Shaping a nanobody against an Immunity protein 30 domain-containing protein

The surface covered by this nanobody was mostly helical. It offered two patches of aromatic and aliphatic side chains, with basic residues between them and an acidic loop alongside. It belonged to an Immunity protein 30 domain-containing protein from Flavobacterium. All structures and binding effects described here were computed, and none was measured in a laboratory.

Target sequence: MNIKKLFSFSKKAKIFNLFDKAIETKSSEILLKALHFVFKEQIDLDYVNYFMRLLPEAWHEEHEEIINLIWLHNLNDDVFSDVLYLIAVNPETYRKYDDENESTLRKCIHVLREINSEKSNLYIEKLKSLNNPNVYFALENYN

Starting nanobody: DVQLQASGGGSVQAGGSLRLSCVASQNINSFFVMGWYRQVPGSQRERVALIGKSTIDYAGSVEGRFTISRDNAKNSIYLQMNNLKPEDSAVYYCRAEFFFDYWGQGTQVTVSS

Residues are numbered sequentially along each chain, not by an antibody scheme. At the start, the binder's first recognition loop, CDR1, placed F32 against target W71, H110 and N141. CDR2 lay along target P133, F137 and E140. In CDR3, F99 and F100 covered target W71, L72 and F39, while E97 and D101 formed salt bridges with target R106 and K107. Each candidate was made from, and compared with, the best design so far, called the working design.

The first candidate, S54E + D101N, is written here as S54->E + D101->N, and it left the binder's predicted hold on the target tighter. In CDR2, E54 kept a backbone hydrogen bond to target E140 but traded the serine's side-chain bond for a nearby like charge. In CDR3, N101 gave up the salt bridge to target K107, escaped repulsion from target E64 and hydrogen-bonded to target E100. A neutral amide may suit that mixture of charges, although neither substitution was tested alone. Both were carried forward.

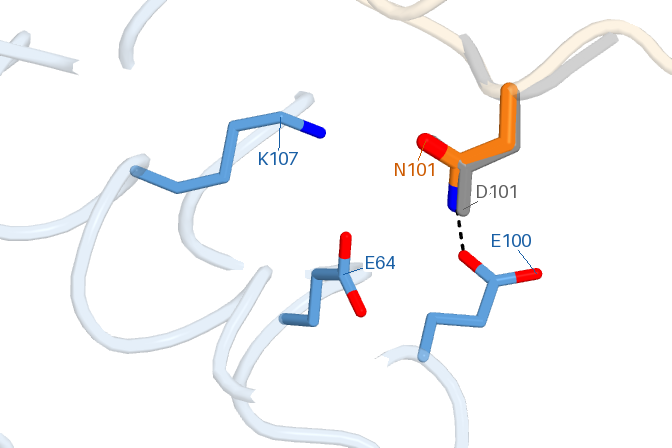
D101->N beside target E64, E100 and K107, with the old side chain gray, the new one orange and target residues blue. In every panel, a dashed line is a polar contact in that particular model; the text follows the consensus of the predictions, so the two can differ.

In silico, the affinity of the K53->R candidate was on par with the working design. This CDR2 residue kept its backbone hydrogen bond and packing with target E140. It lost contact with target N141, while binder Y37 gained one with target N101. A bond made through the backbone plausibly cared little which basic side chain was attached. The lysine stayed.

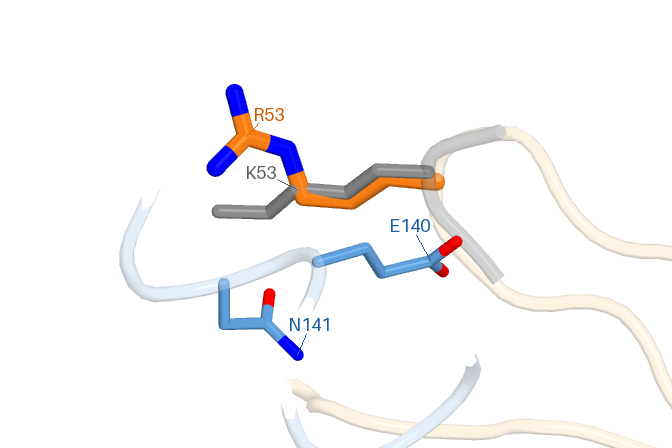
K53->R near target E140 and N141.

E97->Q + F99->L was flagged for a large predicted loss of affinity. In CDR3, E97 had paired with target R106 and rested against K107. Binder F99 had covered target W71 and L72, with backbone hydrogen bonds to N68 and K107. The candidate could not be placed reliably on the target, so its contacts were unknown. Either the missing charge or the smaller hydrophobe could have mattered, and the pair was dropped.

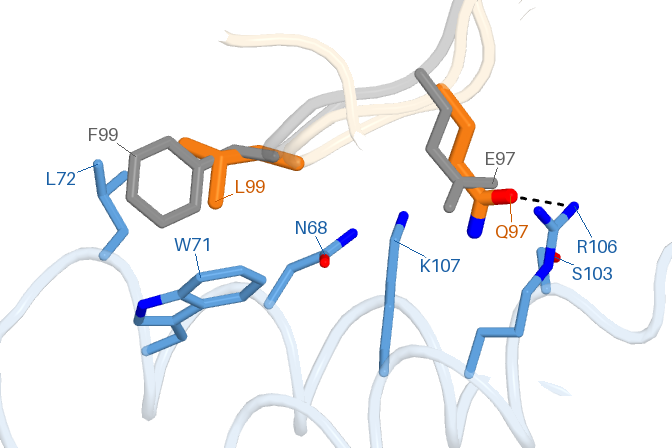
E97->Q + F99->L with target N68, W71, L72, S103, R106 and K107.

Once T55->G was introduced, the modelled binder held the target more loosely. The CDR2 threonine had leaned on target F137 and bonded to E140 through both backbone and side chain. Glycine instead made a backbone bond to target N141. Other contacts rearranged too, with binder F32 leaving target H110 and N141 for Y142. Removing the side chain probably cost packing and made the loop more flexible. The working design kept T55.

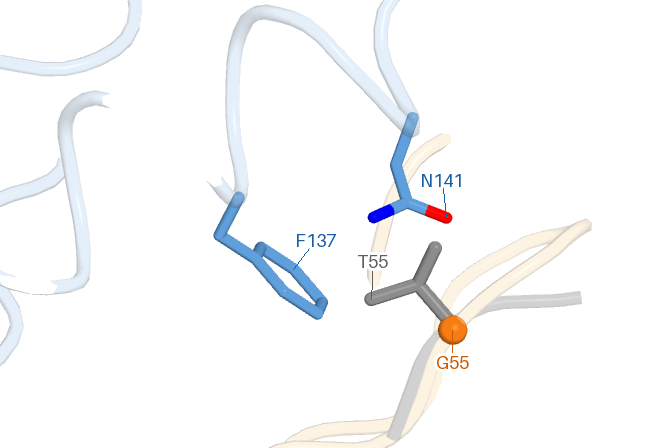
T55->G near target F137 and N141, with the old binder laid onto the new pose.

For L50->F + E97->T, predicted binding was far lower. L50 in CDR2 had sat against target F137, and binder E97 had supplied the salt bridge to target R106. No trustworthy arrangement of the new complex emerged. Phenylalanine may have crowded its neighbors, and threonine could offer neither the reach nor the charge of glutamate, but these effects could not be separated. Neither substitution was kept.

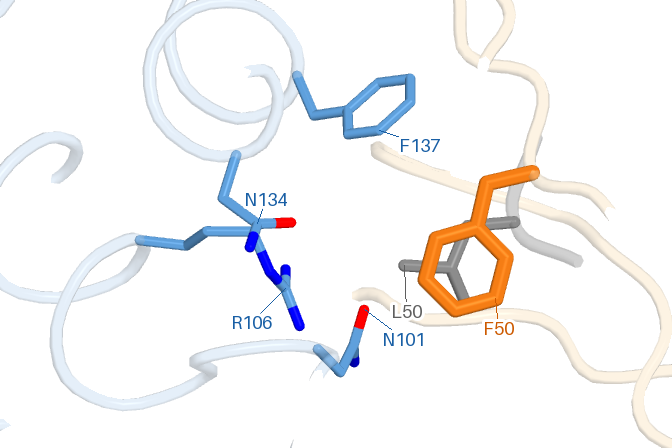
L50->F among target N101, R106, N134 and F137.

K53->R + R95->G left the computed hold on the target much looser. R95, at the base of CDR3, had formed a salt bridge with target E100 despite lying near the like charge of target R106. The candidate had no dependable bound structure and was set aside. Since K53->R alone had changed little, suspicion fell on the glycine. Binder R95 apparently contributed more, through contacts or support of the loop, than its repulsion cost.

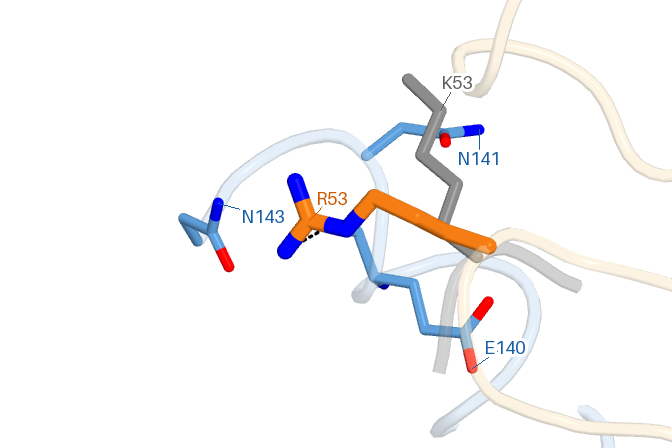
K53->R with target E140, N141 and N143.

In silico, affinity for G52->R + F100->Y declined steeply relative to the working design. G52 in CDR2 had only grazed target F137 and E140, while F100 in CDR3 had nestled against target F39 and L72. Where the new side chains lay was uncertain. Arginine might not have fitted the space of a glycine, and the tyrosine hydroxyl might have been unwelcome on a nonpolar patch. Both were discarded, with the cause unresolved.

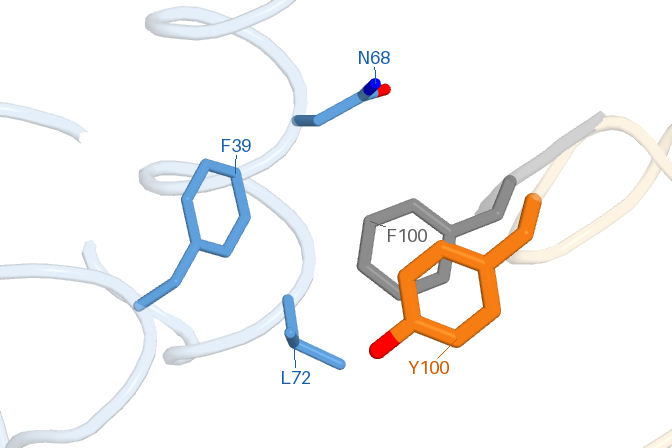
F100->Y near target F39, N68 and L72, with the variant laid onto the earlier design's pose.

F31->L + G52->S + F100->P drew a flag for a large loss of predicted affinity. Position 31 in CDR1 made no consistent target contact before or after. Binder S52 gained packing on target F137 and a hydrogen bond to E140, but binder P100 lost target F39 and only brushed N68 and L72. The whole binder shifted: its framework R47 paired with target E100, while its D57 left target P133 and F137. Proline may have both stripped away packing and bent CDR3, though it was not isolated. New contacts did not guarantee a better interface, and the working design stood.

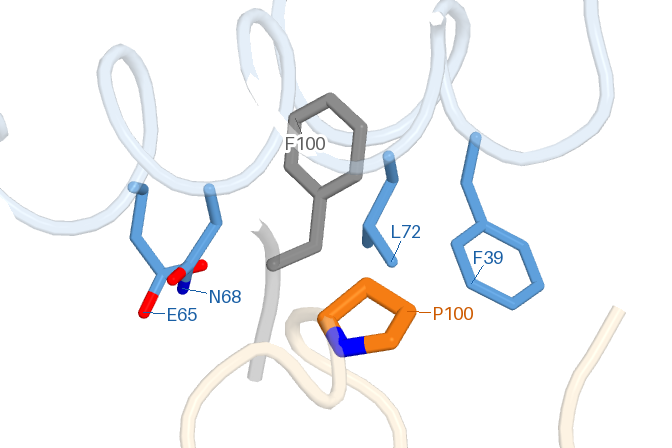
F100->P with target F39, E65, N68 and L72, the old binder laid onto the new pose.

With F32->L in place, the binder was expected to bind about as before. Leucine reached the same target residues from CDR1, namely W71, H110 and N141, and binder F98 gained a backbone hydrogen bond to target K107. An aromatic ring therefore seemed dispensable in this setting. With no clear gain, F32 remained.

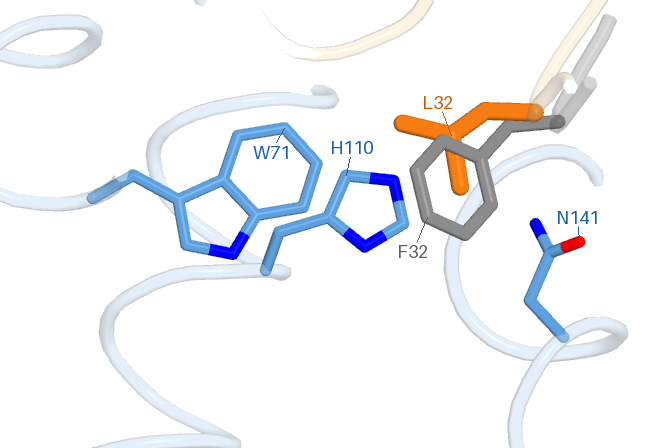
F32->L against target W71, H110 and N141.

For E97->Q alone, computed binding was far lower, and no convincing placement was found. Glutamine has nearly the shape of glutamate but lacks its charge, so the likeliest cause was loss of the salt bridge to target R106. This also offered a sufficient explanation for both earlier candidates that replaced E97, without clearing their other substitutions. The glutamate was retained.

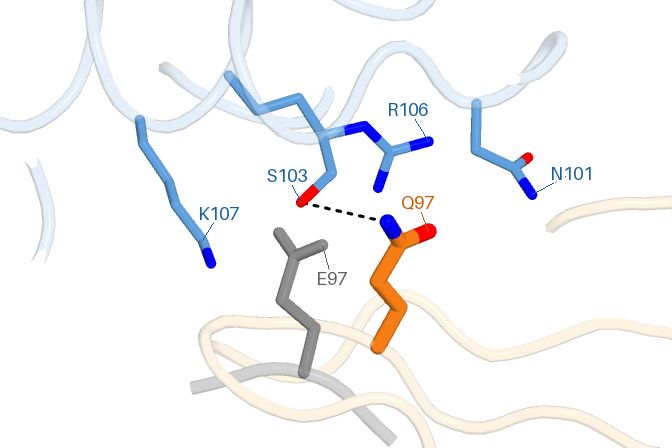
E97->Q near target N101, S103, R106 and K107.

F99->I tightened the binder's predicted hold on the target. Isoleucine preserved the packing on target W71 and L72 and the backbone bond to K107, and it packed against target N68 where there had been a backbone bond. Binder N101 also gained a hydrogen bond to target K107. A compact, branched hydrophobe seemed to fit this helix face better than the ring. I99 entered the working design.

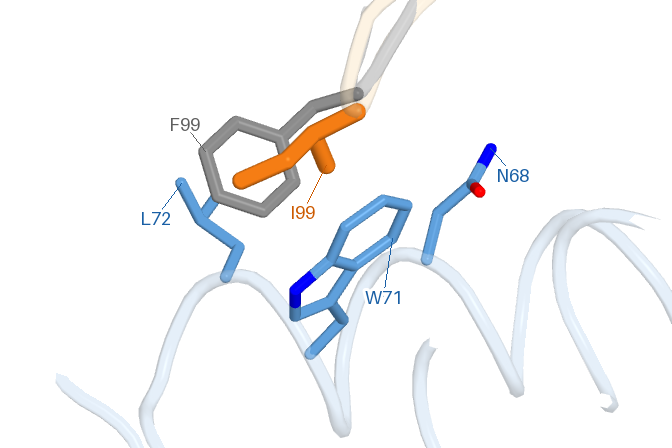
F99->I against target N68, W71 and L72.

In silico, the affinity of F32->L + I99->M + F100->L declined. Binder L32 kept the contacts of its predecessor. Binder M99 still covered target W71 and L72 but lost N68 and the backbone bond to K107, and binder L100 merely skimmed target F39 and N68. Because F32->L had been neutral earlier, the thinner CDR3 contacts were the likelier cause, though positions 99 and 100 could not be told apart. The candidate was not kept.

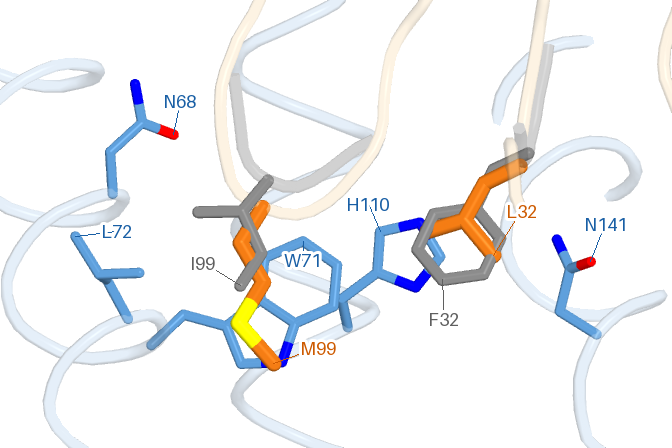
I99->M and F32->L with target N68, W71, L72, H110 and N141.

F32->L + L50->I was flagged for a predicted loss of affinity. Binder I50 still touched target F137, but this time binder L32 exchanged target H110 and N141 for R106. Binder F100 also lost target L72, although some packing appeared elsewhere. Branching closer to the backbone at position 50 may have nudged the interface, or L32 may have been less compatible with I99. The contacts did not settle the question, and the working design was unchanged.

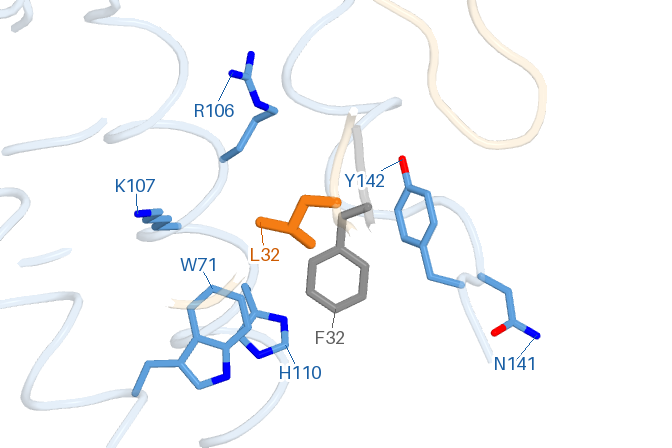
F32->L among target W71, R106, K107, H110, N141 and Y142.

Once T55->I was made, the modelled binder bound much as before. Isoleucine lost the side-chain hydrogen bond to target E140, kept the backbone bond, and spread its packing over target Y136, F137 and E140. The close approach of binder E54 to the like-charged target E140 also disappeared. These gains may have roughly repaid the lost bond. The substitution was not adopted.

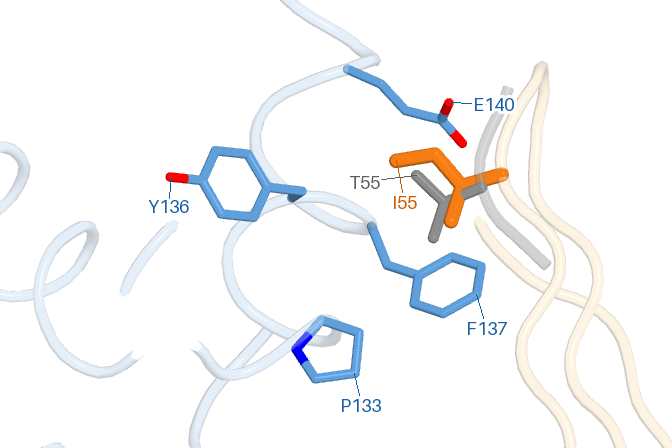
T55->I beside target P133, Y136, F137 and E140.

For K53->V + T55->L + F98->G, predicted binding was higher. Binder V53 kept the lysine's contacts with target E140, and binder L55 lay across target Y136, F137 and E140 with its backbone bond intact. Position 98 in CDR3 had only glancing contact with target W71 and K107 in either form. Binder F100 gained target N68, and the repulsion at binder E54 eased. T55->I had produced similar changes without benefit, so contacts alone did not explain the gain. All three substitutions were carried forward, with none individually credited.

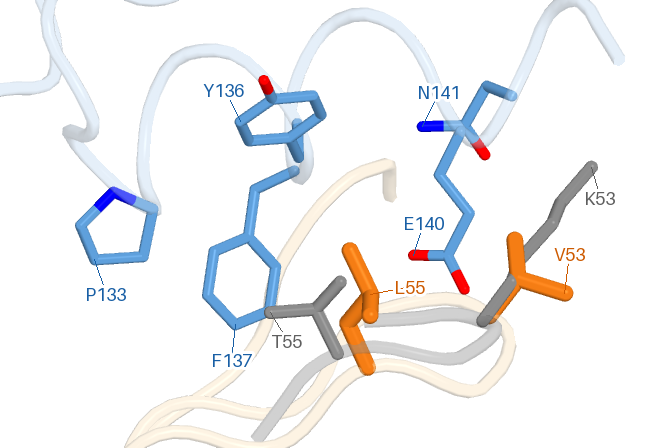
T55->L and K53->V with target P133, Y136, F137, E140 and N141.

F32->V + D57->P + F100->W left the expected hold on the target far looser. Binder F32 had covered target W71, H110 and N141, D57 in CDR2 had rested on target P133 and F137, and binder F100 had met target F39, N68 and L72. The new complex could not be modelled with confidence. Valine may have been too short, proline too restrictive or tryptophan too bulky, and none was retained.

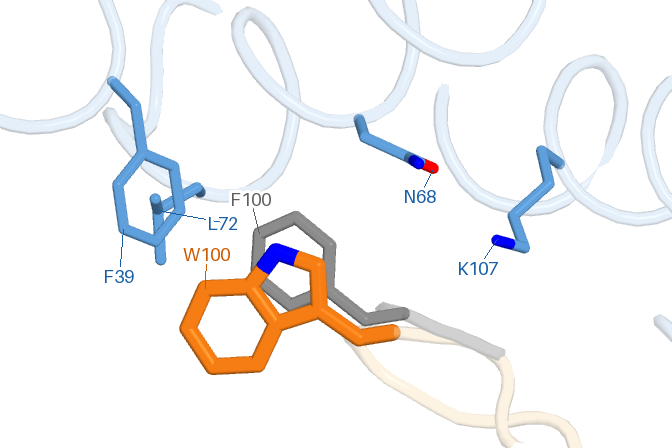
F100->W near target F39, N68, L72 and K107, with the variant laid onto the earlier design's pose.

The best design overall thus carried K53->V + S54->E + T55->L + F98->G + F99->I + D101->N. It was predicted to bind far better than the starting nanobody, and its interface was modelled with confidence.

Final nanobody: DVQLQASGGGSVQAGGSLRLSCVASQNINSFFVMGWYRQVPGSQRERVALIGVELIDYAGSVEGRFTISRDNAKNSIYLQMNNLKPEDSAVYYCRAEGIFNYWGQGTQVTVSS

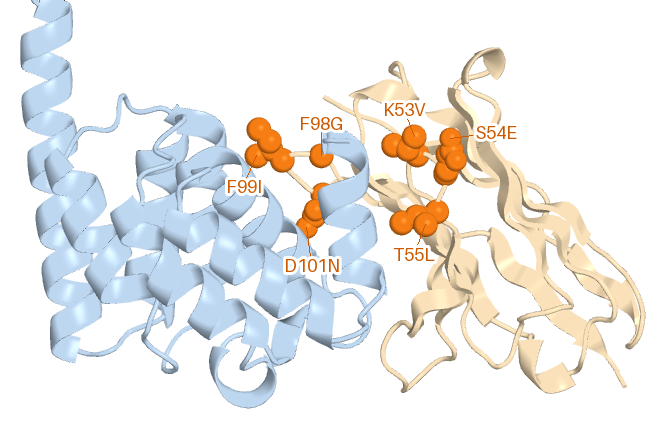
The whole final complex, with the target pale blue, the binder pale orange and side chains that differ from the start as orange spheres.

The predictions favored, most clearly, a glutamate at binder position 97 facing target R106, and probably an arginine at 95 beside it. On the target patch of F39, N68, W71 and L72, they favored isoleucine at binder 99 and phenylalanine at 100, with phenylalanine at 32 a safer choice than leucine. Along target Y136, F137 and E140, they favored CDR2 backbone hydrogen bonds supported by leucine at binder 50 and a side chain able to pack at 55, while 53 accepted several residues. A neutral amide at binder 101 and glycine at 98 belonged to favorable combinations. The clearest things to avoid were neutralizing E97 and removing the side chain at 55. Replacing binder R95 or F100, enlarging G52 and putting proline into the contact loops also looked unfavorable, though only on the evidence of combined substitutions.